Editing an antibody Fv against a winged helix-turn-helix regulator

The target is a winged helix-turn-helix transcriptional regulator from the Terrabacteria group: MRVSPDFHEAVELIGKRWTGAIVWALSERSHYFAELTHVVPGLSDRLLSRRLRELESEGVVERNVHAGTPPRVSYALTEKGRALRPAIRELRAWAQRWNGTHS

The starting Fv, with heavy and light chains each numbered sequentially: VH: EVQLVESGGGLVQPGGSLRLSCAASGYTSSSGPLHWVRQAPGKGLEWVARVSPSSGITSYNQKFKGRFTLSVDNSKNTAYLQMNSLRAEDTAVYYCARLMLGWWGQGTLVTVSS VL: DIQMTQSPSSLSASVGDRVTITCRSSQSVDNDPGLNELHWYQQKPGKAPKLLIYTTDILKSGVPSRFSGSGSGTDFTLTISSLQPEDFATYFCSQEYLDIYTFGQGTKVEIK

Modelled complex:
Amino acid sequence: MRVSPDFHEAVELIGKRWTGAIVWALSERSHYFAELTHVVPGLSDRLLSRRLRELESEGVVERNVHAGTPPRVSYALTEKGRALRPAIRELRAWAQRWNGTHS
Amino acid sequence: EVQLVESGGGLVQPGGSLRLSCAASGYTSSSGPLHWVRQAPGKGLEWVARVSPSSGITSYNQKFKGRFTLSVDNSKNTAYLQMNSLRAEDTAVYYCARLMLGWWGQGTLVTVSS
Amino acid sequence: DIQMTQSPSSLSASVGDRVTITCRSSQSVDNDPGLNELHWYQQKPGKAPKLLIYTTDILKSGVPSRFSGSGSGTDFTLTISSLQPEDFATYFCSQEYLDIYTFGQGTKVEIK
């Protein structure tokens, strides 16, 4: 049996640097862009923006602009993105059990 | 498989009104913002408006604000574009799209003519 | 309002040619630091547009790698490195700023 293209594409999306961490942060609640820059240490603003646009292009994340002075931009998981929560939770549990050298 | 299907186009007189529908299948309408983009015959693309089904937040091309109104019905996975005070220059094919996802419907023709 | 101007309005080229289309915005805007929200679409006659490139240089899934985007500030470029017969189409740029979108007028690419 060969690896299904759908599964491969899902793993390649989630496996991009920082993507899992971003999805994890958003699985708890929506965040303004500025909040996300503090939740994922070591992630530059430029790369965070790029990852969020990639996730939006794949239908995982929704971007919203809020009126104000200045305007603020927030990100939330879509229904498709929320469907990833169980997988992210299991990956976190696996990492904590087997890779917990950093806690 | 995701499909976006527009409906509600047709012939209408100047000053008239028309409501376009965009029905989504596959993903729910809450999977991200939905846009309307129009194209007059032989012309380029013109962005009309977007709506976030999850938040209800809308943004409009100022050219159409006051005449065109977006709404969503999440129970039907459908977005609506209400067009009022129609003019001959509003004649176009109207597409619904999820621009960042690269998903477009096939368009519905609106003709505004006496 | 932001205006987008594409150049050229049309061009003819042979299969295998490198094709370059430019898009200039009337002002430089950025929703997020360091990114320009400039997108490229392809439209074939009688069909809805297709997203090729988003955020200046990110290739949409399933789009051939001969397409690439670049640019910054007000000046952006779509490049087709080796034109193929199926690339006959009209190409549009679009700038996104705070969920407001503006399309360029289009560039028609004709295959000789």

Nothing here is measured; all structures and outcomes are computed predictions.

1. Light L35N, in CDR-L1, is predicted to boost affinity over the starting design. Leucine only grazes target S49, whereas asparagine hydrogen-bonds to S49 and the R46 backbone and rests against R50. A small amide seems to suit this polar stretch of helix. The variant becomes the template, the best design so far and the base for further edits.

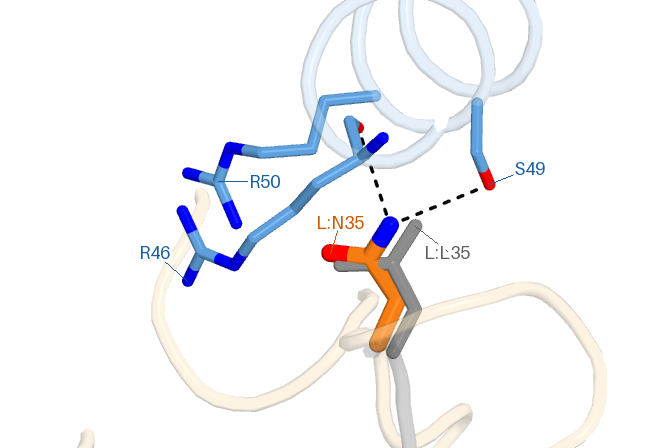
Light L35N beside target R46, S49 and R50, with the old side chain gray, the new one orange and target residues blue. Only one of the repeated predictions is pictured each time, with dashes for its possible hydrogen bonds; the text follows the consensus of the predictions, so the two can differ.

2. Under light L98T, in CDR-L3, the modelled interaction is strongly disfavoured. Threonine touches target P71 just as leucine does, so the local contacts do not explain the drop. Elsewhere, light N35 loses its contacts with target R46 and R50.

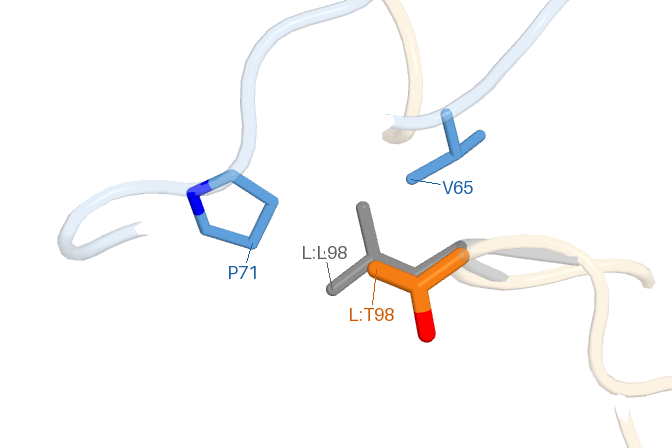
Light L98T near target V65 and P71.

3. Predicted effect on affinity, light Y54F/D57E/S61G/E96T: highly detrimental. No reliable pose emerges. In the template, these light residues hydrogen-bond to target S57 (framework Y54) and E58 (S61), and form salt bridges with R50 (D57) and with R53 and R63 (E96). Three of those polar groups disappear and one is extended, so no single cause stands out.

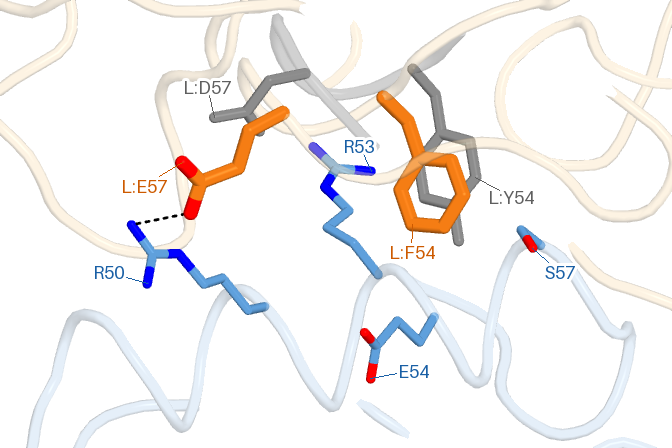
Light Y54F and D57E with target R50, R53, E54 and S57.

4. Light G34P/N35Q/E37I/Y54E is expected to make the Fv bind much worse. The pose shifts. Light P34 reaches target F33, but light Q35 lacks the asparagine's hydrogen bonds, and light I37 touches target R53 without a salt bridge. Light E54 gives up the tyrosine's broad contact with target R53, E54 and S57. Any of these changes could contribute.

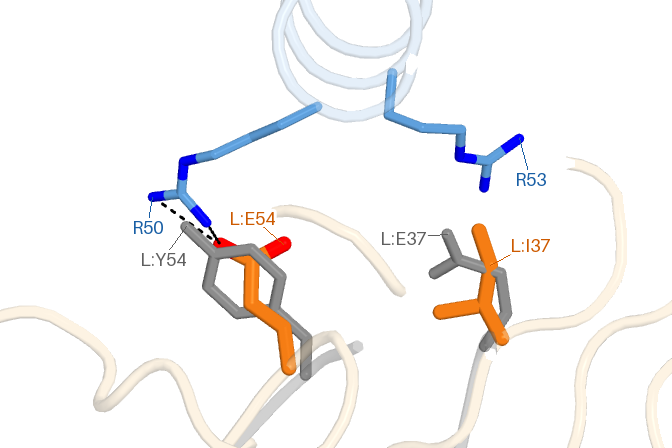
Light Y54E and E37I near target R50 and R53, with the old binder laid onto the new pose.

5. Under light K60E, in CDR-L2, predicted affinity moves sharply downward. Lysine donates a hydrogen bond to the backbone of target S57, and the variant has no dependable pose. Glutamate cannot donate that bond and may also be repelled by nearby target E58.

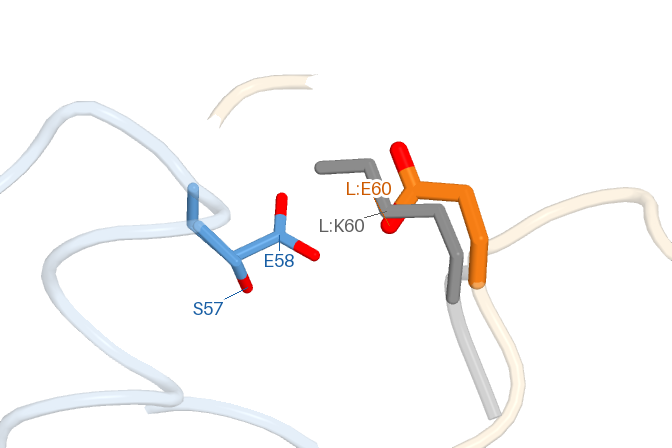
Light K60E near target S57 and E58, with the variant laid onto the earlier design's pose.

6. In predicted binding, heavy L101I, in CDR-H3, is a large step backward from the template. Leucine rests on target E58, while isoleucine only brushes S57 and E58. The pose shifts, and heavy M100 loses target E56. Since the two side chains are equal in size, branching near the backbone may be the problem.

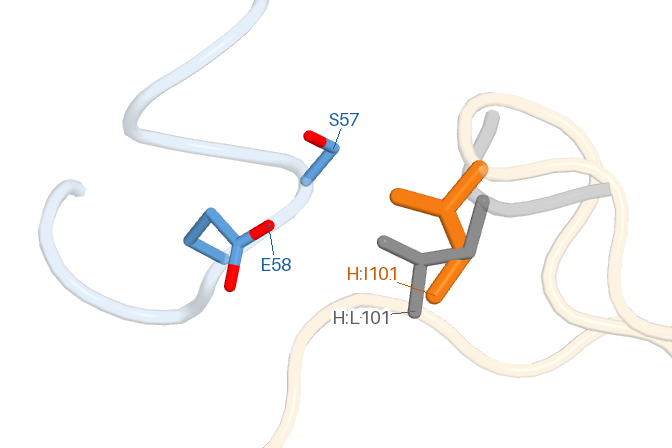
Heavy L101I beside target S57 and E58, with the old binder laid onto the new pose.

7. Heavy S55N/L101F with light K60R/D99N is predicted to compromise affinity severely. The edits touch a hydrogen bond to target N64 (heavy S55), packing on E58 (heavy L101), a bond to the S57 backbone (light K60) and a salt bridge with R63 (light D99). With no credible pose, their effects cannot be separated.

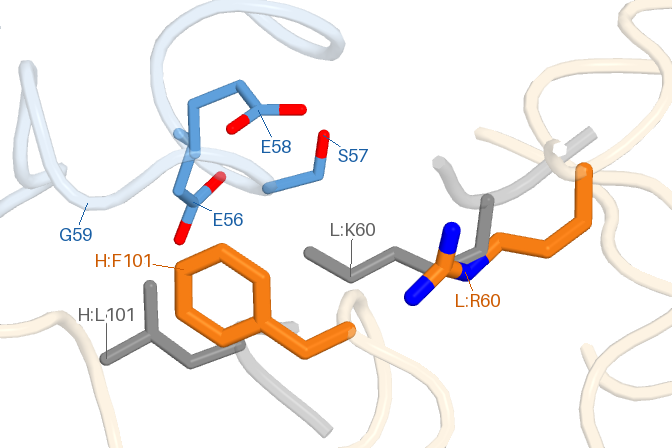
Heavy L101F and light K60R with target E56, S57, E58 and G59.

8. Under light E96I, in CDR-L3, the computed interaction is heavily disfavoured. Glutamate bridges target R53 on the helix and R63 on the strand; with isoleucine, the model finds no convincing pose. This arginine pair appears to need a countercharge, which the threonine in variant 3 also lacks.

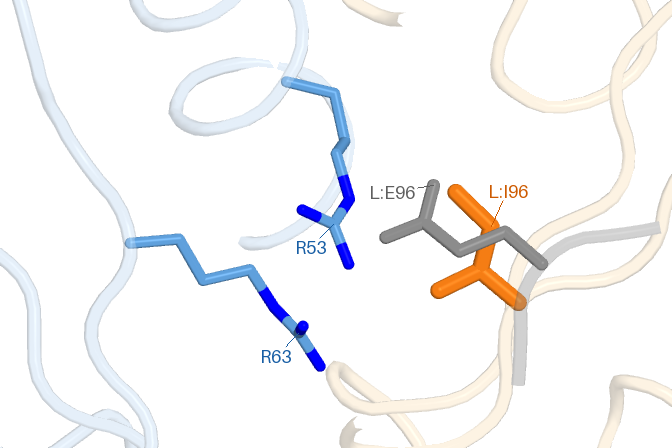
Light E96I with target R53 and R63.

9. Expected effect on affinity, heavy I57V with light D32E/K60W/D99S: very detrimental. The pose is again unresolved. In the template, light D32 hydrogen-bonds to target S49 and Y75 and shares target R63 with light D99, while heavy I57 lies on target N64. Both salt bridges are put at risk, along with the light K60 hydrogen bond, but no edit is isolated.

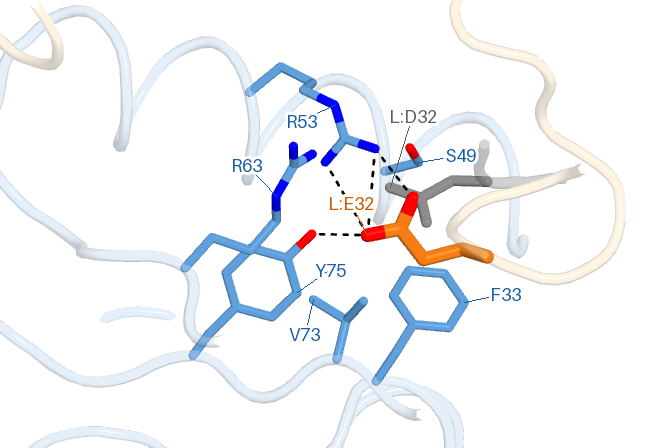
Light D32E among target F33, S49, R53, R63, V73 and Y75.

10. Heavy S52H with light T55D/I58N/L98M is predicted to make the Fv bind worse. Light D55 gains a salt bridge with target R50, and light M98 reaches V65 as well as P71. However, the pose shifts, heavy positions 52 and 54 lose their hydrogen bonds to target E62, and light N58 no longer covers target E54. The losses apparently outweigh the gains.

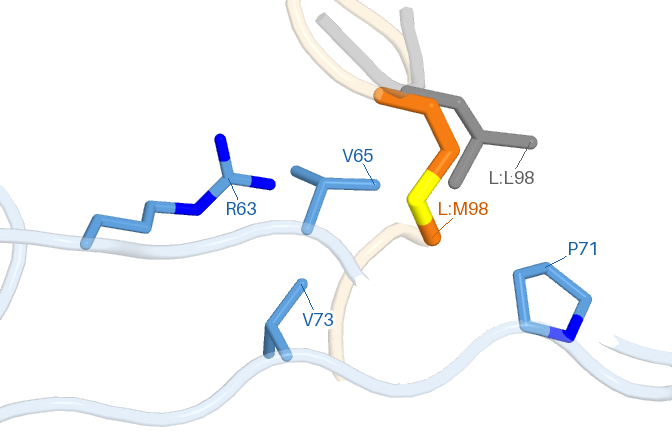
Light L98M with target R63, V65, P71 and V73.

11. Under heavy L101V, modelled affinity moves steeply downward. Valine contacts target S57 instead of E58, and the pose shifts with the same losses as in variant 6. Both valine and isoleucine branch next to the backbone, strengthening the inference that this shape fits poorly here.

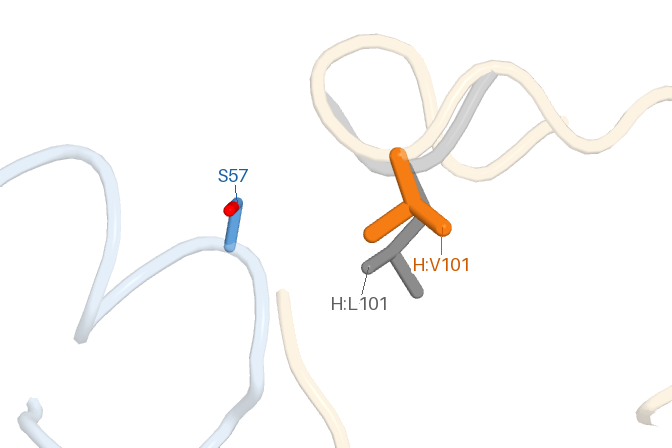
Heavy L101V beside target S57, with the old binder laid onto the new pose.

12. In predicted binding, light P33G, in CDR-L1, is an improvement over the template. Proline packs against target F33 and D45, while glycine only skims these, R46 and S49. Light D32 now bonds to target S49 through its backbone, and heavy R50 and P33 gain contacts with target N64 and E62. A more flexible loop may let the Fv settle better. This becomes the template.

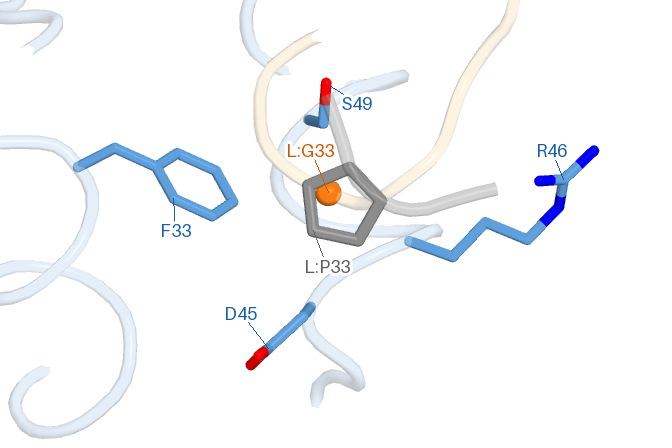
Light P33G with target F33, D45, R46 and S49.

13. Heavy M100Y, in CDR-H3, is predicted to compromise affinity greatly. Tyrosine keeps methionine's contacts with target R53, E56 and S57 and adds a hydrogen bond to R53. Yet light D32 loses its salt bridge with target R63, and the new heavy R50 and P33 contacts vanish. The rigid ring may disturb its neighbours more than the extra bond repays.

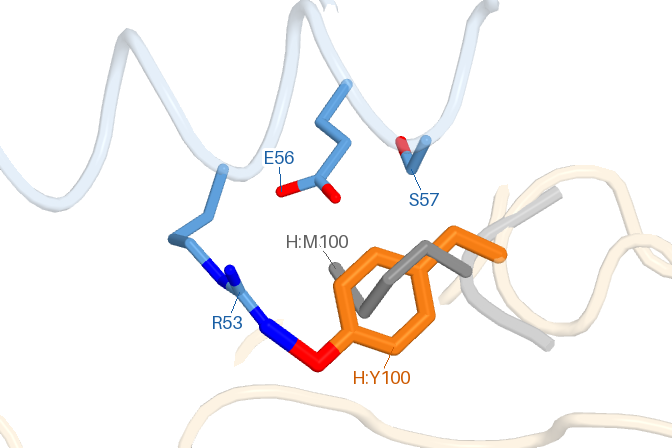
Heavy M100Y against target R53, E56 and S57.

14. Under light N35I, the predicted interaction is disfavoured. Isoleucine touches target R46 and S49 but cannot reproduce asparagine's hydrogen bonds to them, and light E96 loses its salt bridge with target R53. As in variant 1, hydrogen bonding seems to serve this site better than hydrophobic bulk.

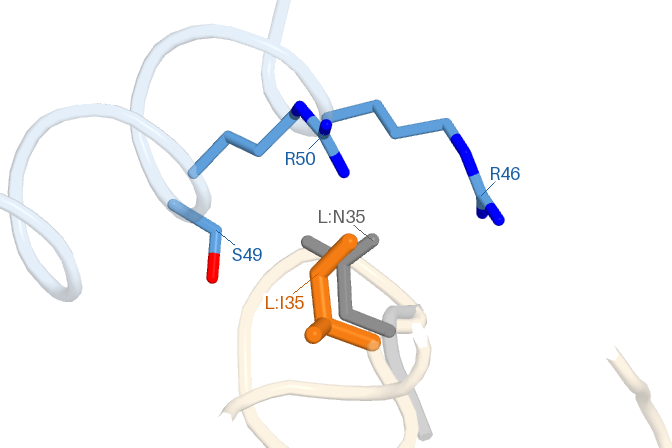
Light N35I beside target R46, S49 and R50.

15. Predicted effect on affinity, heavy L99R with light E37D/E96D/D99N: beneficial. Light D37 pairs with both target R53 and R63, where glutamate reaches only R53. Light D96 keeps both salt bridges and adds a backbone hydrogen bond to R63, while light N99 trades its R63 salt bridge for hydrogen bonds. Heavy R99 packs on target E58 and G59, where leucine has no steady contact. Like charges sit close (heavy R99 to target K80, light D96 to target E56) without cancelling the gain. No edit can be credited alone, and all four enter the template.

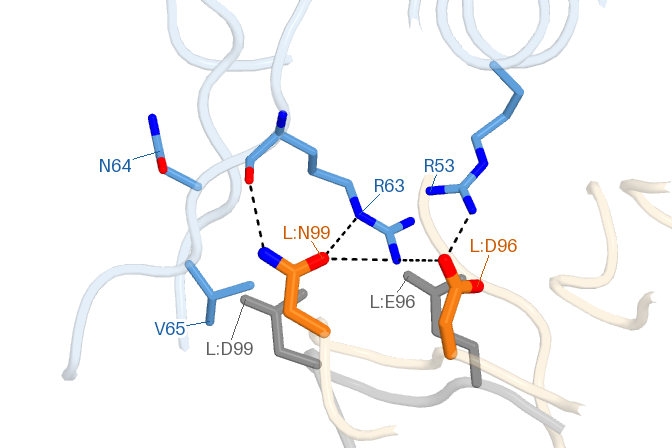
Light D99N and E96D with target R53, R63, N64 and V65.

16. Heavy P33Y/M100I with light G33P/N99T is expected to make the Fv bind worse. Heavy Y33 adds a hydrogen bond to the target R63 backbone, and heavy I100 keeps methionine's partners. However, restoring light P33 removes a backbone hydrogen bond to target R46, light G34 loses its own, and light T99 drops the bonds to target R63. Variant 12 makes the proline a plausible contributor.

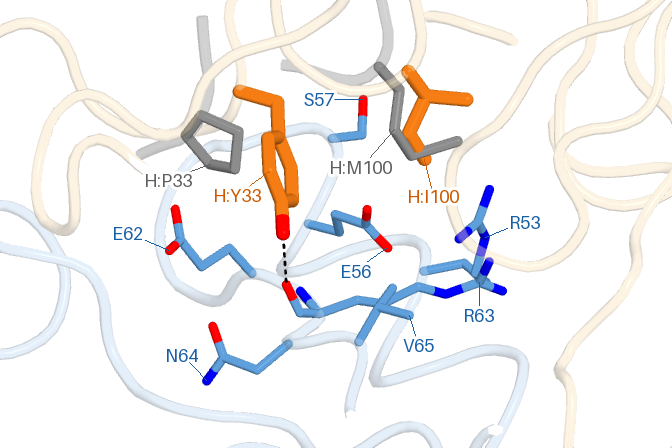
Heavy M100I and P33Y with target R53, E56, S57, E62, R63, N64 and V65.

17. Under heavy S52T, in CDR-H2, predicted affinity hardly moves. Serine's hydrogen bond to target E62 gives way to glancing contact with E62 and N64, and heavy I57 leaves N64. These contacts seem individually modest in value. The template keeps serine.

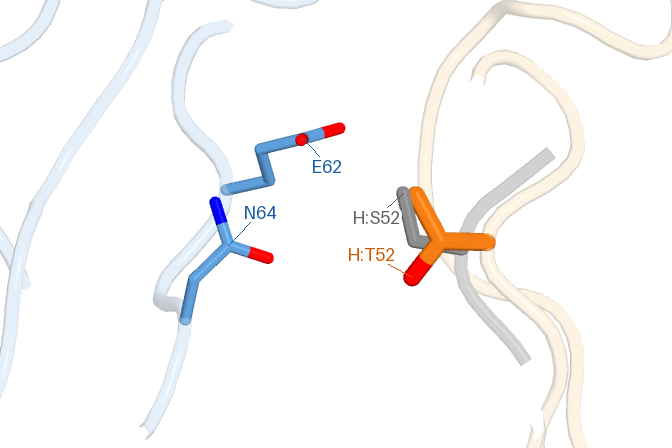
Heavy S52T beside target E62 and N64.

18. In modelled binding, heavy S52L/M100H with light G33R/I58D is a major step backward from the template. No trustworthy pose is found. Light D58 puts an acid where isoleucine packs on target R50 and E54, and light R33 adds bulk and positive charge beside target R46. The heavy edits remove a hydroxyl at target E62 and put a ring in methionine's place. Which matters most is unknown.

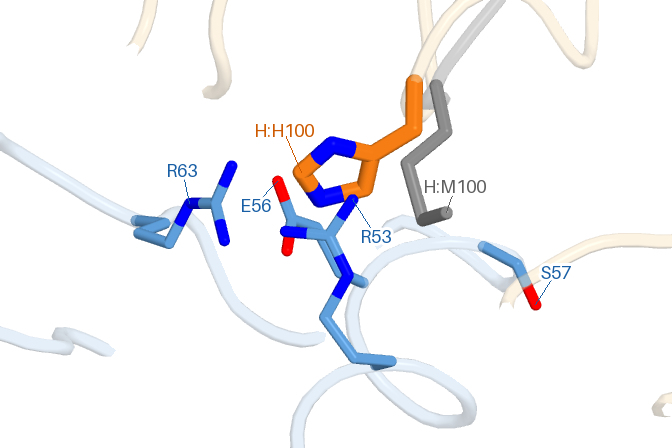
Heavy M100H near target R53, E56, S57 and R63, with the variant laid onto the earlier design's pose.

The best design is variant 15, carrying heavy L99R and light P33G/L35N/E37D/E96D/D99N. It is predicted to bind far better than the start, with a confidently modelled interface.

Its sequence: VH: EVQLVESGGGLVQPGGSLRLSCAASGYTSSSGPLHWVRQAPGKGLEWVARVSPSSGITSYNQKFKGRFTLSVDNSKNTAYLQMNSLRAEDTAVYYCARRMLGWWGQGTLVTVSS VL: DIQMTQSPSSLSASVGDRVTITCRSSQSVDNDGGNNDLHWYQQKPGKAPKLLIYTTDILKSGVPSRFSGSGSGTDFTLTISSLQPEDFATYFCSQDYLNIYTFGQGTKVEIK

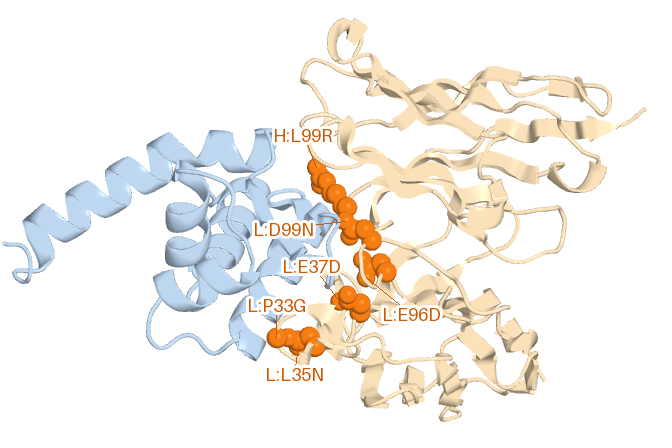
The final complex, with the target pale blue, the binder pale orange and side chains that differ from the start as orange spheres.

The predictions favour a binder that meets the target's arginines with acids: light D37 and D96 at R53 and R63, and light D57 at R50. Light N99 adds hydrogen bonds to R63. Near target R46 and S49, they favour flexible glycine at light 33 and a short amide at light 35. Along target R53 to S57, the preferred design has light Y54, a flexible heavy M100 and a hydrogen-bond donor at light K60. Heavy S52 and S54 offer small hydroxyls to target E62, and light L98 covers target V65 and P71.

The predictions argue against a hydrophobic residue at light 35 or 96, glutamate at light 60, threonine at light 98 and tyrosine at heavy 100. They also disfavour isoleucine or valine at heavy 101, even though its leucine makes no steady contact in the final model. An added contact is no guarantee of a predicted gain when neighbouring contacts are lost.